The target was large ribosomal subunit protein bL21.

Target sequence: MKYAIIQSGGKQYRCEEGTTIEVDRLPVAAGAAHTFTDVLLVADEGNVKVGTPTVAGAQVTATALEEFKAPKVVAFRYKAKERQRKKRGHRQIYTRLKIEQIAE

Starting nanobody, numbered sequentially along the chain: EVQLVESGGGVVQPGGSLRLSCVASRIIVSKNIMAWYRQTPGNQRDWLATILKSGRLNYADSVKGRFTVSRDNAKNTVYLQMNSLRPEDTALYYCRDLEYDYWGQGTLVTVSS

Every structure and binding outcome here was computed rather than measured.

E99L in the binder's CDR3 loop gave a predicted improvement over the starting design. The glutamate had sat near the target's E66, putting two negative charges close together. Leucine made no steady contact of its own, so the benefit probably came from removing that repulsion. The swap was kept.

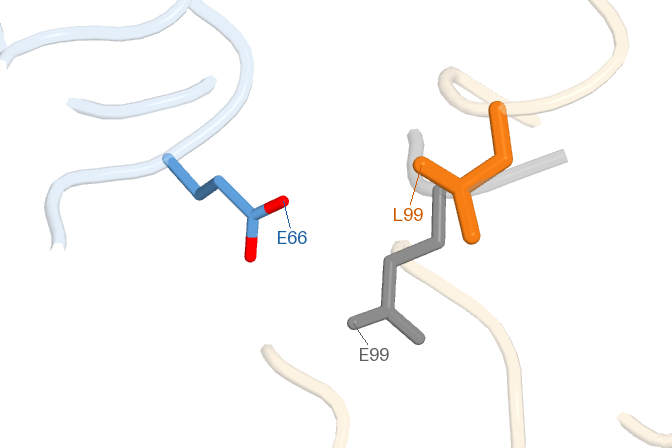
E99L beside target E66, with the old side chain in gray, the new one in orange and target residues in blue. In every panel, a dashed line is a polar contact in that particular model; the text counts only contacts that most of the models share.

My read on I33N+K53R, in CDR1 and CDR2, was a gain in predicted affinity. The binder's I33 had only grazed target L65 and E66, whereas asparagine hydrogen-bonded to the backbone of L65. Its K53 had lacked a stable partner, whereas arginine formed a salt bridge with target E66. Either swap could have helped, and both were carried forward.

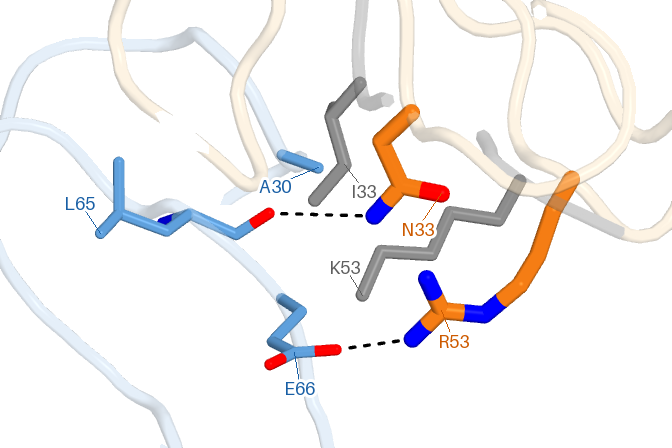
I33N+K53R with target A30, L65 and E66.

The binder with N33F+L98N was predicted to underperform the best design so far by a wide margin. Phenylalanine traded the backbone hydrogen bond for packing on target L65 and E66. In CDR3, L98 had rested against target A30, G31 and L65, but the polar asparagine lay against T63 instead.

The effects spread. Despite a few new contacts, binder Y37 lost its hydrogen bond to target G31, binder W47 came away from target A29, and binder R53 ended up near the target's like-charged R96. Neither swap was kept.

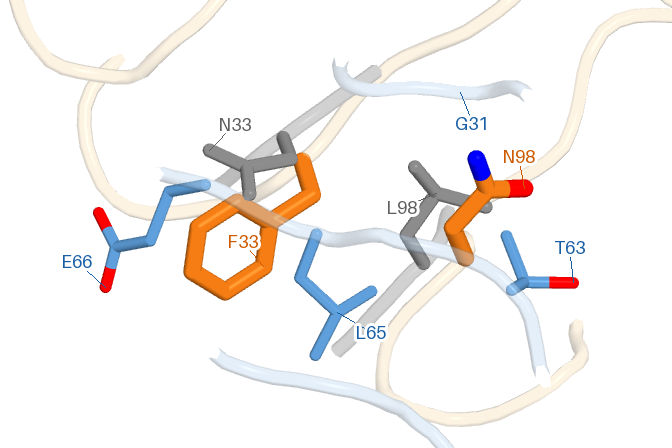
N33F+L98N with target G31, T63, L65 and E66, the old binder overlaid on the new pose.

D101Y, in CDR3, meant a loss for modelled complex formation. The aspartate had packed against target K98 and formed a salt bridge with it. Tyrosine preserved the packing and added contact with target E100, including a hydrogen bond. Those additions apparently could not replace the charge pair, so D101 stayed.

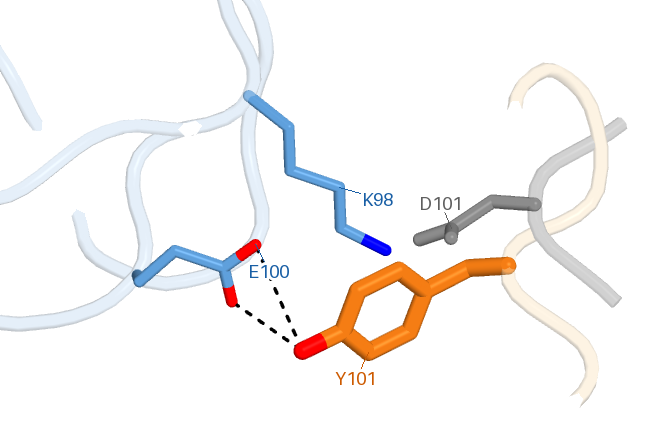
D101Y with target K98 and E100.

With R53Y+R96N, predicted binding to the target was far poorer. Both binder arginines had formed salt bridges, R53 with target E66 and R96, in CDR3, with target E100. The variant could not be placed reliably on the target, leaving no new contacts to interpret. Lost charge pairing was a plausible cause, though this result could not separate the two swaps. Both were dropped.

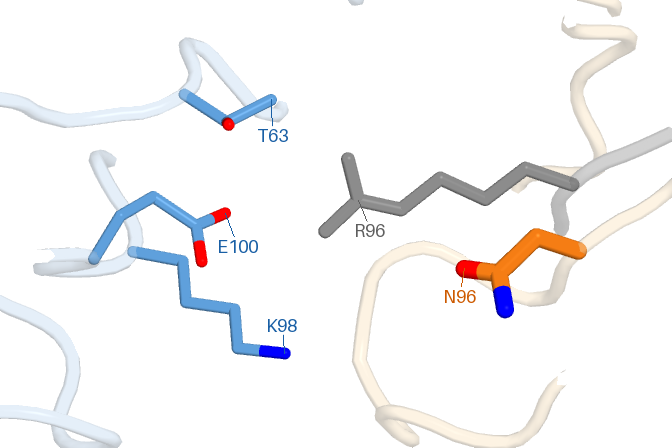
R96N with target T63, K98 and E100.

T50S, in CDR2, was expected to leave binding about as it was. Threonine had packed on target A30 and hydrogen-bonded to its backbone. Serine, which has the hydroxyl but lacks the methyl group, held the bond and lost the packing. That suggested the methyl contributed little. The design retained T50.

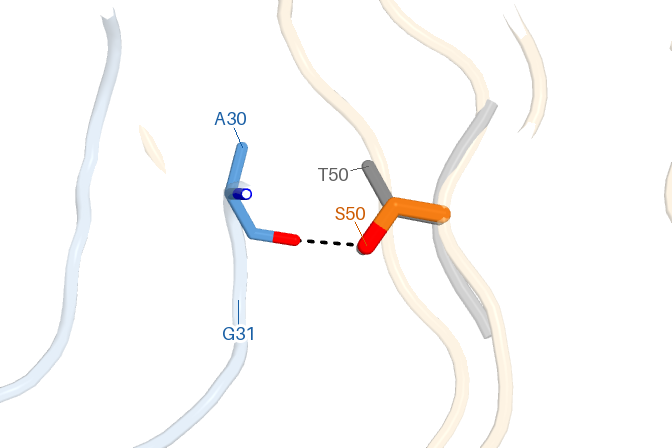
T50S with target A30 and G31.

R53M in the binder came out on par with the best design so far in the predictions. Methionine gave up the salt bridge to target E66 and found no lasting contact in its place. The bridge therefore looked dispensable, hinting that I33N had mattered more in the earlier pair, although that swap was never tested alone. R53 remained.

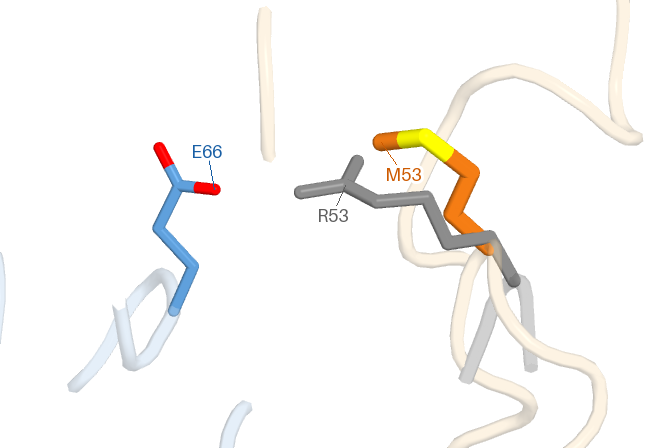
R53M with target E66.

For R96L, the computed verdict was a large loss in affinity. The binder's arginine had bridged to target E100 while sitting near the positive charge of target K98. Leucine removed both the attraction and the possible repulsion, and no longer engaged the target. This salt bridge seemed well worth its awkward neighbor, and its loss could also explain the result for R53Y+R96N. The arginine stayed.

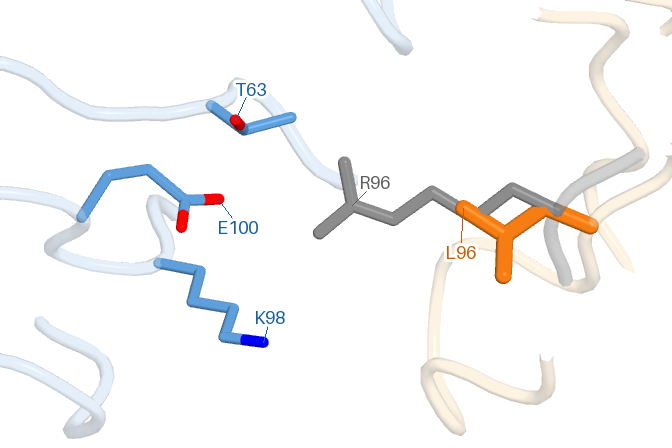
R96L with target T63, K98 and E100.

The binder with Y100E, in CDR3, was predicted to outbind the best design so far. Neither tyrosine nor glutamate touched the target consistently, so direct contacts did not explain the gain. Next door, however, binder L99 now packed on target L65 and E66. Replacing the bulky ring may have let the loop settle differently. Y100E joined the design.

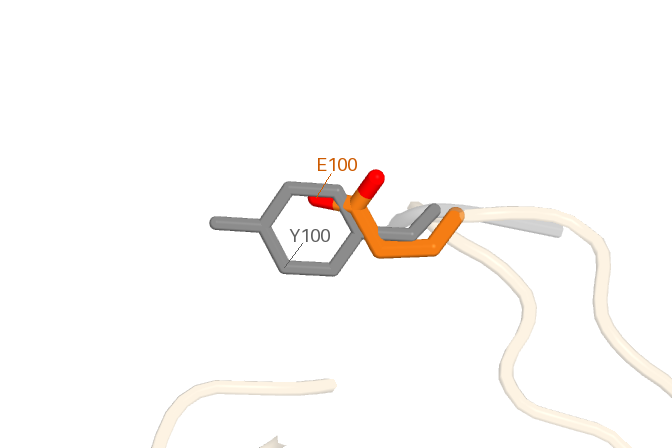
Y100E in the binder, with no target residue near enough to draw.

The modelled consequence of L98F was a large setback for complex formation. Leucine had been packing on target A30 and G31, and phenylalanine reached L65 as well. But binder N33 lost its backbone hydrogen bond, Y37 its packing and R53 its salt bridge. Binder R96 gained a hydrogen bond to target T63, while binder D101 came near the like-charged target E100. The ring probably needed more room than this spot offered, and the swap was discarded.

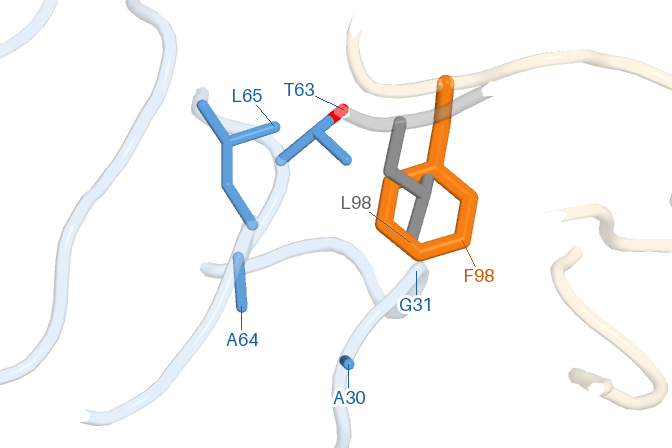
L98F with target A30, G31, T63, A64 and L65.

When R53T+L99E was made, binding was expected to be much poorer. Threonine lost the salt bridge to target E66, while glutamate replaced leucine's packing on target L65 and E66 with a negative charge near E66. Since R53M had been tolerated and E99L had helped, L99E was the likelier culprit, though threonine might have contributed. Neither swap went forward.

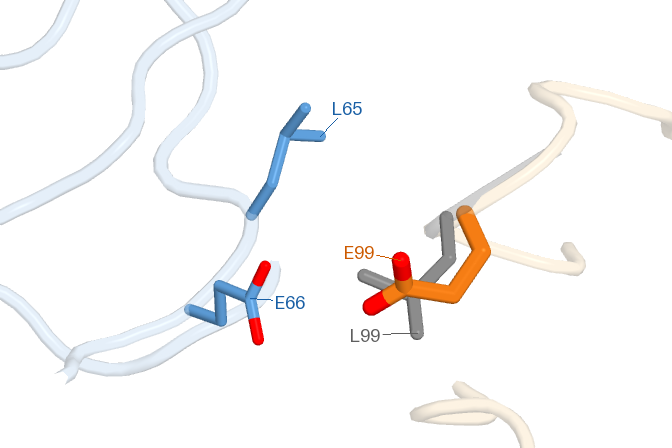
L99E with target L65 and E66.

L52V+L98H was predicted to weaken binding sharply. The binder's L52, in CDR2, had only brushed target A30, while L98 had packed on A30 and G31. No trustworthy bound arrangement emerged for the variant. A polar ring at position 98 was the natural suspect given the other swaps there, but the valine could not be cleared. Both leucines stayed.

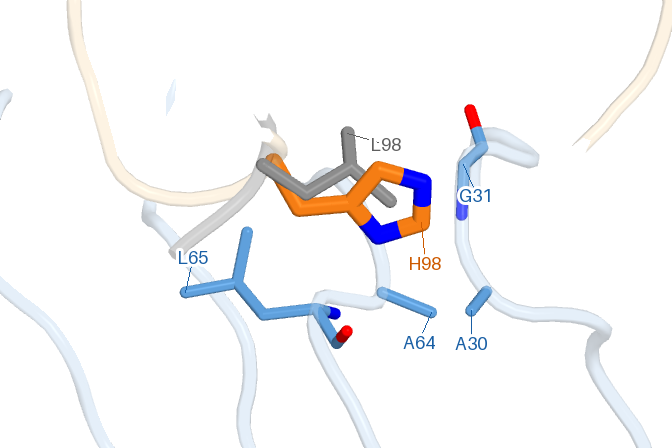
L98H with target A30, G31, A64 and L65, the variant overlaid on the earlier design's pose.

D101E made for a poorer predicted binder than the best design so far. Glutamate maintained both the packing and the salt bridge with target K98, but it also came close to target E100. Its extra carbon seemed to carry the negative charge into range of a repelling neighbor, so the shorter aspartate was retained.

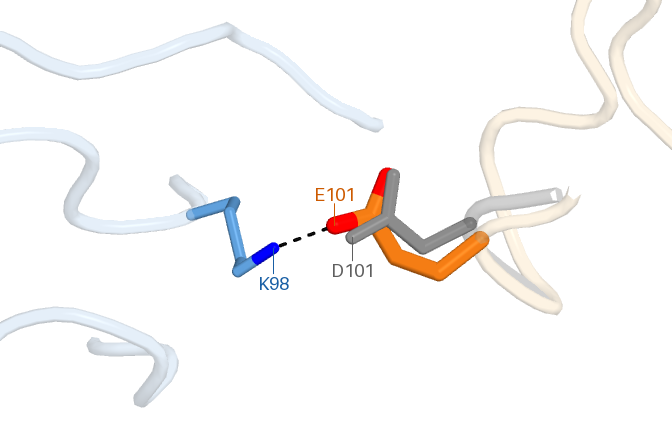
D101E with target K98.

I read the prediction for E100N in the binder as no real difference in affinity. Like glutamate, asparagine had no steady contact with the target. This suggested that the gain from Y100E owed more to removing tyrosine than to adding a negative charge. The binder kept its E100.

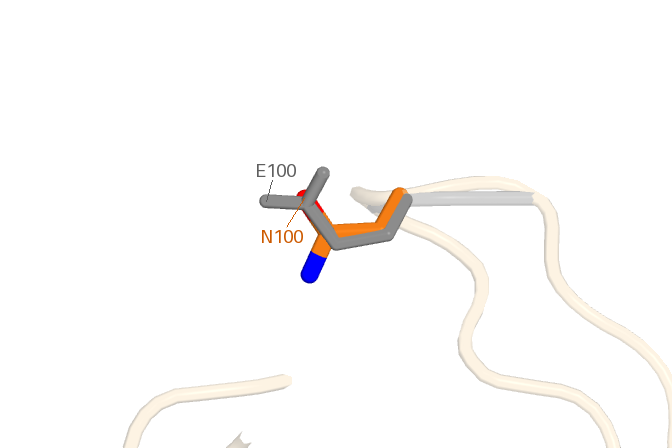
E100N in the binder, with no target residue close enough to show.

The binder with T50M fell far short of the best design so far in predicted binding. Threonine had fitted against target A30 and hydrogen-bonded to its backbone, whereas the methionine variant had no dependable placement on the target. Because serine had been tolerated, the missing hydroxyl, the added bulk or both were probably responsible. T50 stayed.

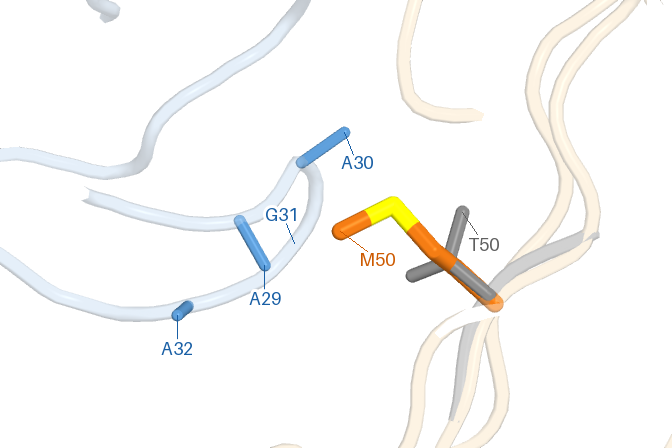
T50M with target A29, A30, G31 and A32, the variant overlaid on the earlier design's pose.

N58L, in CDR2, made no real difference to modelled complex formation. Asparagine had packed on target A29, while leucine only skimmed A29 and A30. That contact seemed to count for little, and a greasier side chain brought no evident advantage. The swap was not adopted.

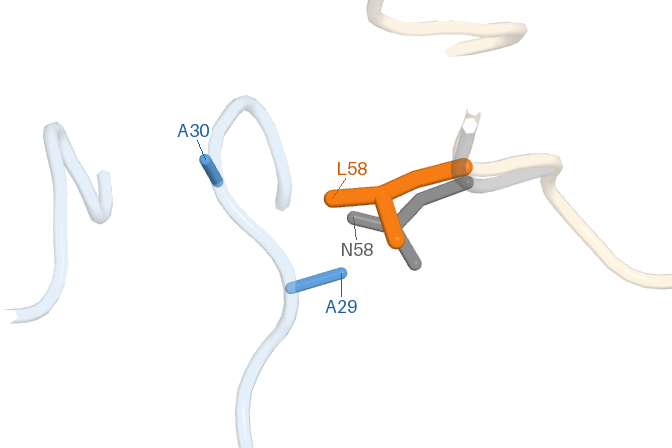
N58L with target A29 and A30.

The best design overall carried I33N+K53R+E99L+Y100E. It was predicted to bind far better than the starting nanobody, with a confidently modelled interface.

Final sequence: EVQLVESGGGVVQPGGSLRLSCVASRIIVSKNNMAWYRQTPGNQRDWLATILRSGRLNYADSVKGRFTVSRDNAKNTVYLQMNSLRPEDTALYYCRDLLEDYWGQGTLVTVSS

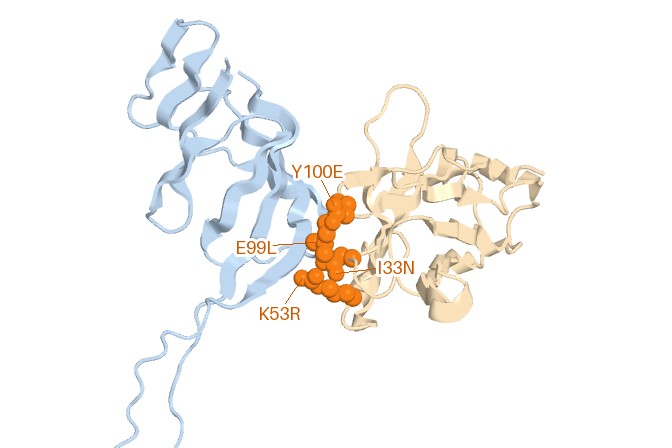
The final complex, with the target in pale blue, the binder in pale orange and side chains that differ from the start as orange spheres.

Along the target's A29 to A32 stretch, where tiny side chains leave the backbone accessible, the predictions favored a close fit and backbone hydrogen bonds. That meant a small hydroxyl-bearing residue at binder position 50, threonine or serine, and leucine at 98. The binder's framework residues Y37 and W47 also lay against this stretch, though neither was varied.

Around target L65 and E66, the favored designs had leucine at binder position 99 and a hydrogen-bonding asparagine at 33. At target K98 and E100, the predictions favored complementary charges: the binder's short D101 for the lysine and its R96 for the glutamate. Binder positions 53 and 58 each tolerated a quite different side chain, and position 100 did better with glutamate or asparagine than with tyrosine.

The binder changes to avoid, on these predictions, were an acid at 99, a ring at 98, a long hydrophobic side chain at 50, a longer acid at 101, and loss of the charge at either 96 or 101.